# Reading a minibinder's interface with a PadR family regulator

The binder covers a patch of a PadR family transcriptional regulator where helices, strands and loops meet, presenting aromatic and aliphatic side chains among charged ones. It is an 80-residue minibinder that faces this surface with two helices.

Target sequence: MDESQLLKGILEGCVLKIISQEETYGYDIILKLSDAGFKNIIEGTLYPILSRLEKKAFIQCRKAKSPLGPTRKYYSITQLGINHLEEYLTMYQNIIQISNQILFNKS

Starting binder: GQAEDEATNAKYILAMDYLMEAFNNVAEAKAEPGVGAEEKKEYEEEEKEIQEKMNVVLEAHLEFRRRVRERNAAASSLSQ

The two are predicted to dock like this:
């Protein structure tokens, strides 16, 4: 497994969490991920994630005019997305706990 | 102040909105049926140029956001 495959699952969960907190748009998500410390988050990285989440019905999209510019796509979480995020958070915590026990020789 | 910070933030967001639109237009053209290898290479170069501009805007925007956060943190310390 290369780093990009490991990161994809983590990024998808982070994107869904960001959208769960408020309706937002792609560049806002890029800024939030980048401010948190993720490197090289651009449209080409984010769009496939958003497309997968939308196809799975975890998020929904509406088009609206941005304040001073072109039409933007806004994303909001669905009930299915909320359910998935809850499952993801539990799974993530468990996997990290197990991984840390091995990687850092914890009891 | 805060009004100037919001204007600067809006400028970066608007620049990025237009760059993202331009990138998507080129990507759609590249994906059309019948596009030959030479044409596809030209579109890929155009995509790369737009991505480079997007990266410059993003880096500048992130630096601006960092400075604002540092300024706000300093203000909170002074209000203690």
């Amino acid at each position: 497994m290369d780093e990009s495959q490991l990161l994809k699952g983590i990024l998808e969960g982070c994107v869904l969490k960001i959208i769960s907190q408020e309706e937002t748009y792609g560049y806002d998500i890029i800024l939030k991920l980048s401010d948190a410390g993720f490197k090289n988050i651009i449209e080409g990285t984010l769009y496939p994630i958003l497309s997968r989440l939308e196809k799975k019905a975890f998020i929904q999209c509406r088009k609206a005019k941005s304040p001073l510019g072109p039409t933007r796509k806004y994303y909001s979480i669905t009930q299915l997305g909320i359910n998935h995020l809850e499952e993801y958070l539990t799974m993530y915590q468990n996997i990290i706990q197990i991984s840390n026990q091995i990687l850092f020789n914890k009891s | 102040g805060q009004a100037e910070d919001e204007a600067t933030n809006a400028k970066y967001i608007l620049a990025m909105d237009y760059l993202m639109e331009a990138f998507n237009n080129v990507a759609e053209a590249k994906a059309e049926p019948g596009v030959g290898a030479e044409e596809k290479k030209e579109y890929e170069e155009e995509e790369k140029e737009i991505q480079e501009k997007m990266n410059v805007v993003l880096e500048a925007h992130l630096e601006f956001r960092r400075r604002v956060r540092e300024r706000n943190a300093a203000a909170s310390s002074l209000s203690q």

All structures and binding outcomes here are computed predictions, and none has been measured. Each round makes one or two substitutions in the baseline, meaning the best design so far.

## Round 1

Q: Binder Tyr18, in helix 1, rests on target Pro70, while Asn55, in helix 2, grazes target Ile42. Which is predicted to bind more tightly, p.Tyr18Arg + p.Asn55Thr or the starting design?

A: The variant, which becomes the baseline. Arg18 only brushes Pro70 and Thr55 has no lasting contact. Binder Asp17 gains packing against target Arg72, while binder Ile13 leaves target Tyr27. These contacts do not clearly explain the gain, and neither substitution can be credited alone.

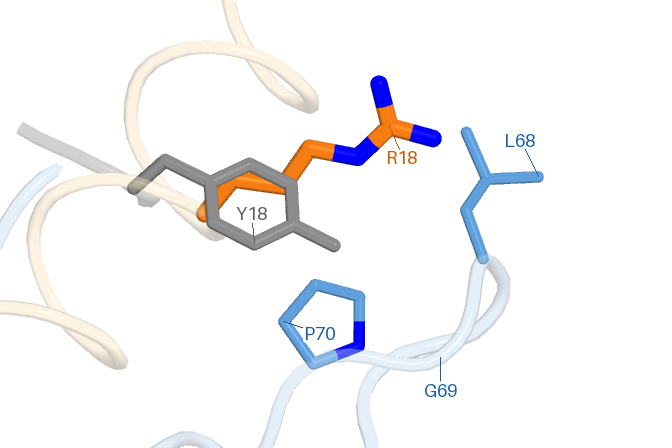
The p.Tyr18Arg site, with the old side chain gray, the new one orange, and target Leu68, Gly69 and Pro70 blue. Throughout, dashed lines are the polar contacts of just the one model drawn; the discussion ignores those that don't recur across predictions.

## Round 2

Q: Binder Met20, in helix 1, lies against target Tyr27. Would p.Met20Phe weaken or strengthen predicted binding?

A: It strengthens it, and the substitution is kept. Phe20 touches target Gly26, Tyr27 and Glu43, and binder Asp17 gains a hydrogen bond to target Ser66. A broad, rigid ring probably covers the surface beside the glycine more fully than methionine can.

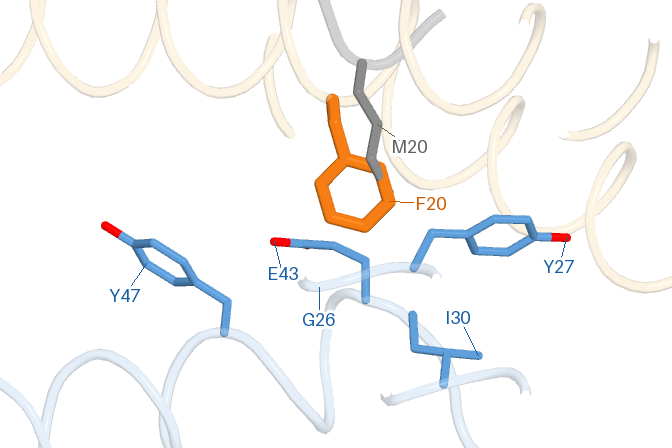
The p.Met20Phe site with target Gly26, Tyr27, Ile30, Glu43 and Tyr47.

## Round 3

Q: In binder helix 1, Met16 touches target Tyr27, while Glu21 meets target Pro70 and hydrogen-bonds to target Thr71. Does p.Met16Asp + p.Glu21Met affect binding?

A: It seems to: predicted binding weakens sharply, so the baseline stands. Asp16 still touches Tyr27 and forms a salt bridge with target Arg72, but Met21 keeps only Pro70 and the binder shifts position. Placing a charge against the aromatic ring and losing the Thr71 bonds may both contribute.

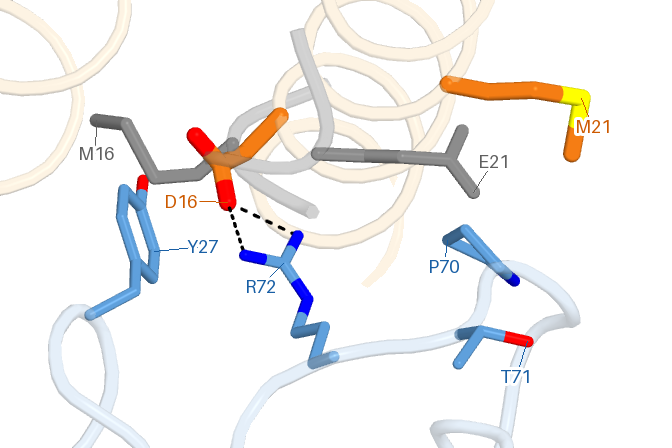
The p.Met16Asp + p.Glu21Met sites with target Tyr27, Pro70, Thr71 and Arg72.

## Round 4

Q: Binder Ile13, in helix 1, spans target Tyr27 and Leu68, and binder Phe20 covers target Gly26, Tyr27 and Glu43. What would you anticipate from p.Ile13Val + p.Phe20Glu?

A: A decline in predicted binding, and the pair is dropped. The shorter Val13 reaches only Leu68, while Glu20 trades the ring's contacts for a hydrogen bond to target Tyr47. Both remove nonpolar cover from Tyr27, a plausible cause.

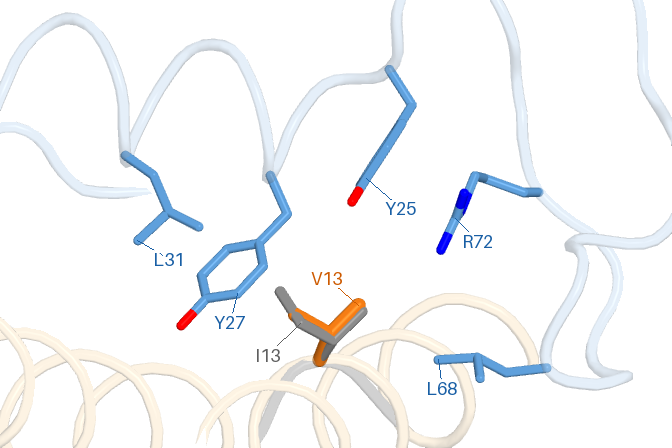
The p.Ile13Val site with target Tyr25, Tyr27, Leu31, Leu68 and Arg72.

## Round 5

Q: Binder Glu21 sits against target Pro70 and hydrogen-bonds to the backbone and side chain of target Thr71. Comparing p.Glu21Gln with the baseline, which is modelled as the tighter binder?

A: The baseline. Gln21 stays on Pro70 but loses the Thr71 bonds. Since glutamine is nearly the same size, the result suggests that this site prefers a carboxylate, whose oxygens can both accept hydrogen bonds.

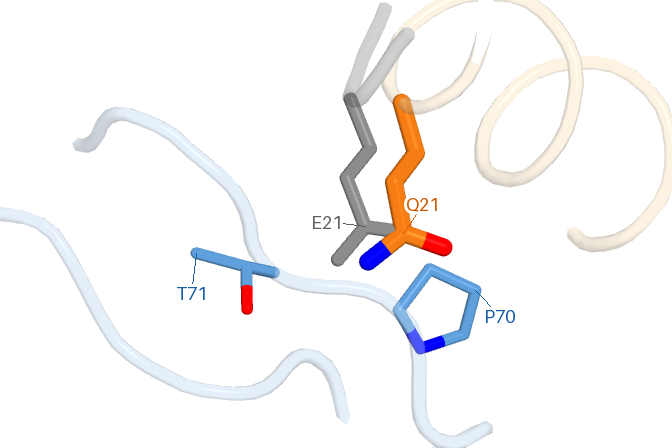
The p.Glu21Gln site with target Pro70 and Thr71.

## Round 6

Q: Binder Glu52, in helix 2, makes no consistent contact with the target. Hypothetically, would p.Glu52Lys help or hinder binding?

A: It is predicted to help, and it joins the baseline. Lys52 skims target Glu43, binder Gln51 and Met54 settle on target Ile42, and binder Phe20 moves from Glu43 to target Ile30. The salt bridge from binder Arg69 to target Asp35 disappears. Reversing the charge near Glu43 may ease repulsion and permit this repacking.

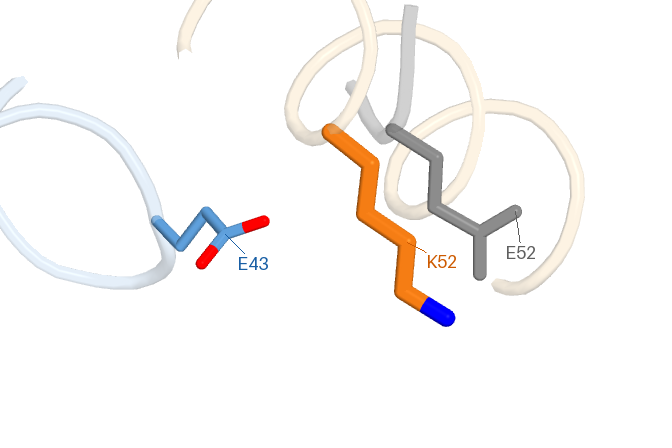
The p.Glu52Lys site with target Glu43.

## Round 7

Q: Binder Met16 leans on target Tyr27. Does p.Met16Val make a difference to binding?

A: Apparently so: modelled binding is far weaker, and methionine stays. Val16 still meets Tyr27, but binder Ile13 loses that ring and binder Phe20 loses target Gly26 and Ile30. A short, branched side chain may be unable to support the packing around it.

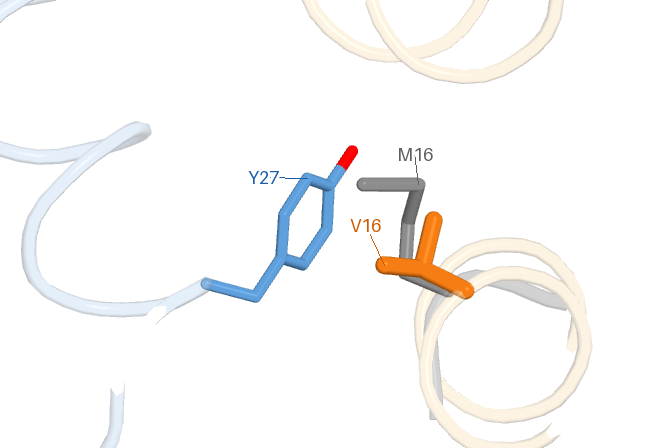
The p.Met16Val site with target Tyr27.

## Round 8

Q: If you tried p.Met16Ile, replacing the binder methionine on target Tyr27 with a residue of similar volume, what would you expect?

A: A steep decline in predicted binding, leaving the baseline unchanged. Ile16 touches Tyr27, yet binder Phe20 again parts from target Gly26 and Ile30. Nonpolar bulk appears insufficient, and methionine's flexible, unbranched shape probably matters.

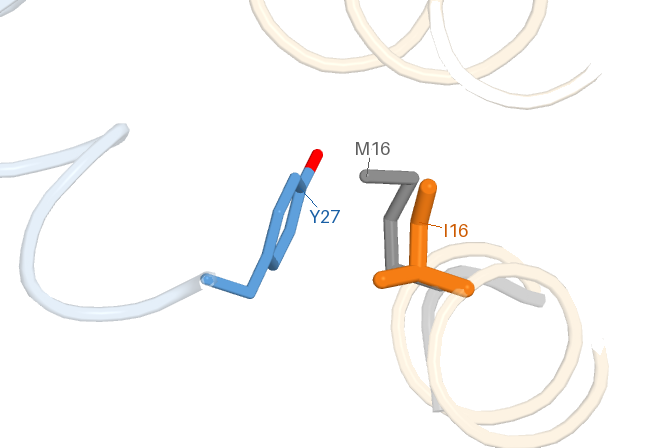
The p.Met16Ile site with target Tyr27.

## Round 9

Q: Binder Phe20 lies over target Gly26, Tyr27 and Ile30, and binder Lys52 just reaches target Glu43. Which is expected to bind more tightly, p.Phe20Tyr + p.Lys52Arg or the baseline?

A: The baseline. Tyr20 keeps Tyr27 and hydrogen-bonds to Glu43 but gives up Gly26 and Ile30, while Arg52 finds no stable partner. The hydroxyl may draw the ring from its nonpolar seat, though either substitution could be responsible.

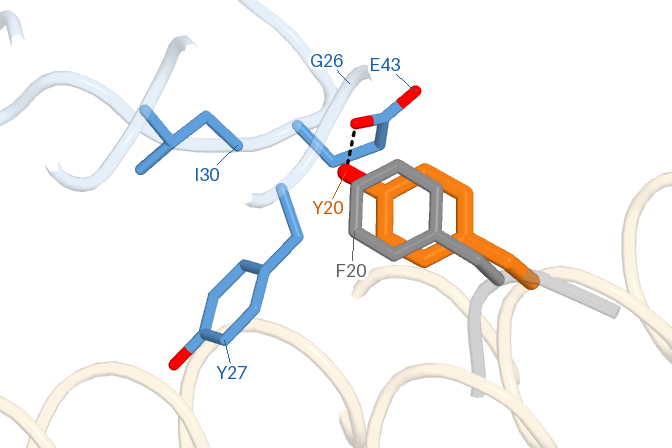
The p.Phe20Tyr site with target Gly26, Tyr27, Ile30 and Glu43.

## Round 10

Q: In binder helix 1, Tyr12 lightly touches target Tyr27, and Leu14 rests against target Leu68 and Pro70. Would p.Tyr12Gln + p.Leu14Ala be expected to tighten or loosen the binder's hold on the target?

A: It is predicted to loosen it greatly, so neither substitution is kept. Gln12 has no persistent contact, Ala14 retains only Leu68, and binder Ile13 loses both Tyr27 and Leu68. Trimming both of its neighbors likely unsettles this stretch of the interface.

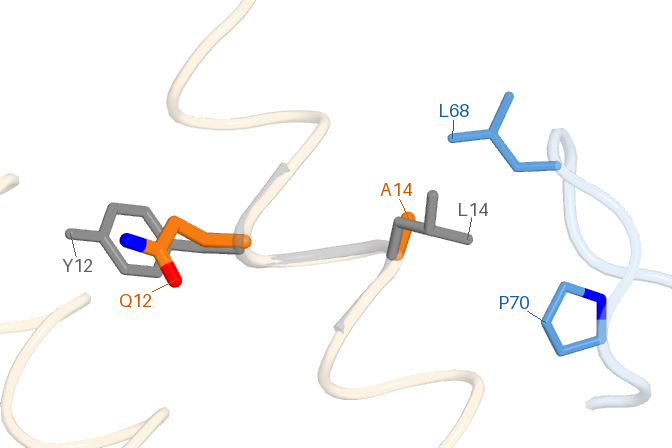
The p.Tyr12Gln + p.Leu14Ala sites with target Leu68 and Pro70.

## Round 11

Q: In binder helix 2, Met54 presses on target Ile42, while Thr55 grazes target Ile42 and Glu43. Does p.Met54Gly + p.Thr55Ile alter binding?

A: It appears to: computed binding weakens, and the baseline holds. Ile55 takes up packing on Ile42, while Gly54 scarcely reaches Glu43. Glycine removes a side chain and tends to destabilize helices, which may outweigh anything the isoleucine adds.

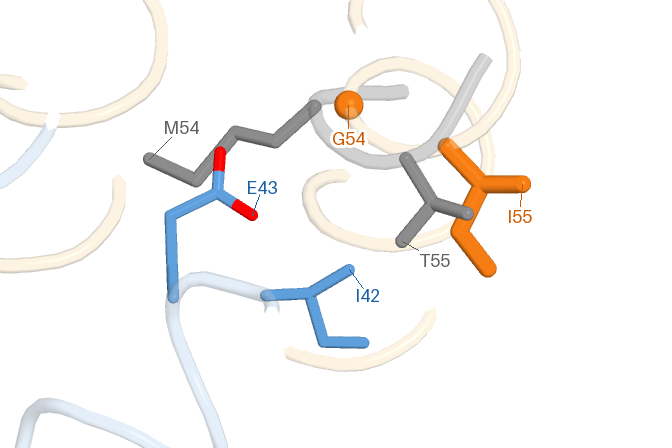
The p.Met54Gly + p.Thr55Ile sites with target Ile42 and Glu43.

## Round 12

Q: Binder Phe23, in helix 1, sits against target Tyr47. What outcome would you anticipate for p.Phe23Gln?

A: A predicted decline, so phenylalanine remains. Gln23 contacts target Glu43 instead, and binder Phe20 slips off target Gly26 and Ile30. The aromatic pairing with Tyr47 probably helps hold this part of the helix in place.

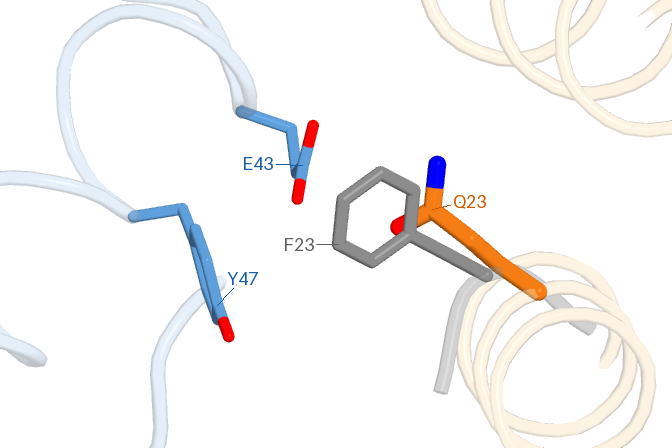
The p.Phe23Gln site with target Glu43 and Tyr47.

## Round 13

Q: Binder Asp17, in helix 1, hydrogen-bonds to target Ser66 and packs against target Pro70 and Arg72, forming a salt bridge with the latter. Is p.Asp17Glu or the baseline predicted to bind more tightly?

A: The baseline. Glu17 preserves the hydrogen bond, salt bridge and Pro70 contact but loses the packing on Arg72, and binder Ile13 leaves target Tyr27. The extra methylene may make the side chain too long for a snug fit.

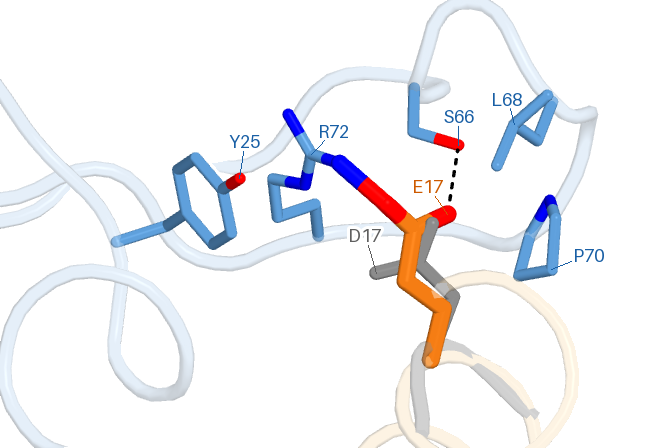
The p.Asp17Glu site with target Tyr25, Ser66, Leu68, Pro70 and Arg72.

## Round 14

Q: Binder Phe20 covers target Gly26, Tyr27 and Ile30, and binder Ala27, farther along helix 1, brushes target Tyr47. Would p.Phe20Gln + p.Ala27Met leave predicted binding weaker or stronger?

A: Far weaker, as modelled, and the pair is discarded. Gln20 exchanges the ring's packing for a hydrogen bond to Tyr47, Met27 makes no sustained contact, and binder Phe23 loses Tyr47. As with glutamate, a polar bond seems a poor replacement for the ring, although Met27 may share the blame.

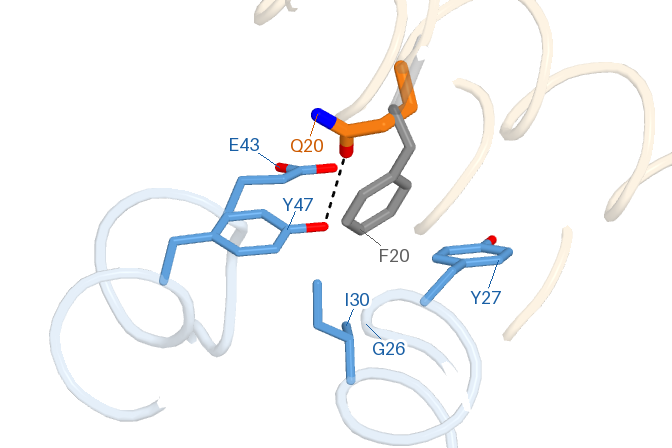
The p.Phe20Gln site with target Gly26, Tyr27, Ile30, Glu43 and Tyr47.

## Round 15

Q: Binder Arg18 and Lys52 make only glancing contact with target Pro70 and Glu43, respectively. Does p.Arg18Leu + p.Lys52Leu affect binding?

A: It seems to: predicted binding weakens, so both charged residues stay. Leu18 packs against Pro70, but Leu52 has no regular partner and binder Met54 leaves target Ile42. These peripheral sites may suit charged side chains better than oily ones, though their effects cannot be separated.

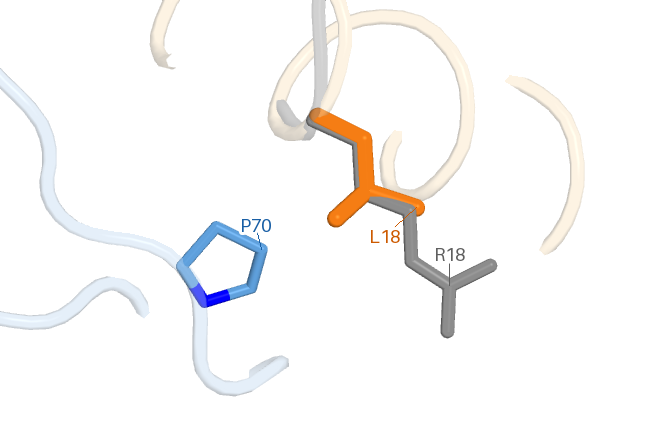
The p.Arg18Leu site with target Pro70.

## Round 16

Q: Binder Met16 rests on target Tyr27. If you tried p.Met16Tyr, what would you expect for binding?

A: A large predicted decline, and the baseline is retained. Tyr16 touches Tyr27 and hydrogen-bonds to target Glu43, but binder Leu14 loses target Pro70, and binder Asp17 loses its bond to target Ser66 and its packing on target Arg72. The bulky ring probably displaces its neighbors.

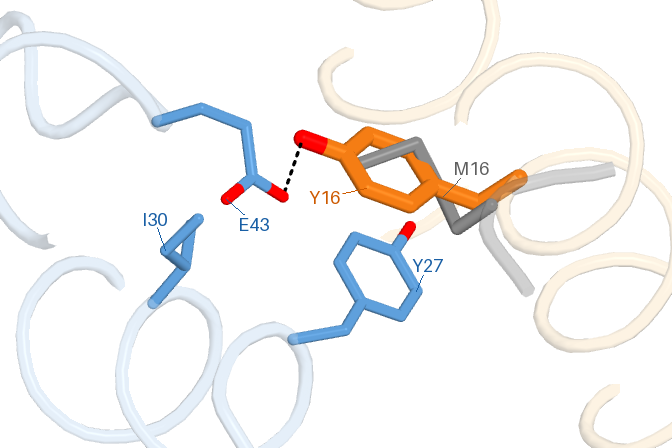
The p.Met16Tyr site with target Tyr27, Ile30 and Glu43.

## What this target wants from a binder

The best design comes from round 6 and carries p.Tyr18Arg + p.Met20Phe + p.Glu52Lys + p.Asn55Thr. It is predicted to bind far better than the start, with a confidently modelled interface.

Final binder: GQAEDEATNAKYILAMDRLFEAFNNVAEAKAEPGVGAEEKKEYEEEEKEIQKKMTVVLEAHLEFRRRVRERNAAASSLSQ

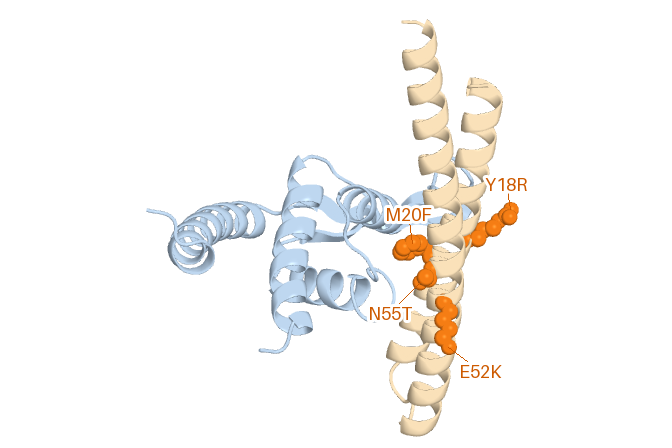
The whole final complex, with the target pale blue, the binder pale orange and the side chains that differ from the start as orange spheres.

The predictions favor closely fitted nonpolar side chains around target Tyr27. In binder helix 1, that means flexible methionine at 16 and phenylalanine at 20, flanked by Ile13 and Leu14 toward target Leu68 and by Phe23 on target Tyr47. They also favor particular acids on the binder: short Asp17 for target Ser66 and Arg72, and Glu21 for target Thr71.

In binder helix 2, the preferred design has lysine at 52 near target Glu43 and Met54 on target Ile42. Binder Leu58, His61, Leu62 and Arg65 line the target helix from Tyr27 to Asp35, although no substitution tests them.

The predictions argue against branched or aromatic replacements for binder Met16, lengthening Asp17, neutralizing Glu21 and making Phe23 polar. Paired substitutions also count, less conclusively, against polar groups at 20 and very small residues at 14 or 54. Across these variants, a new hydrogen bond or salt bridge often fails to rescue predicted binding when the surrounding packing is disturbed.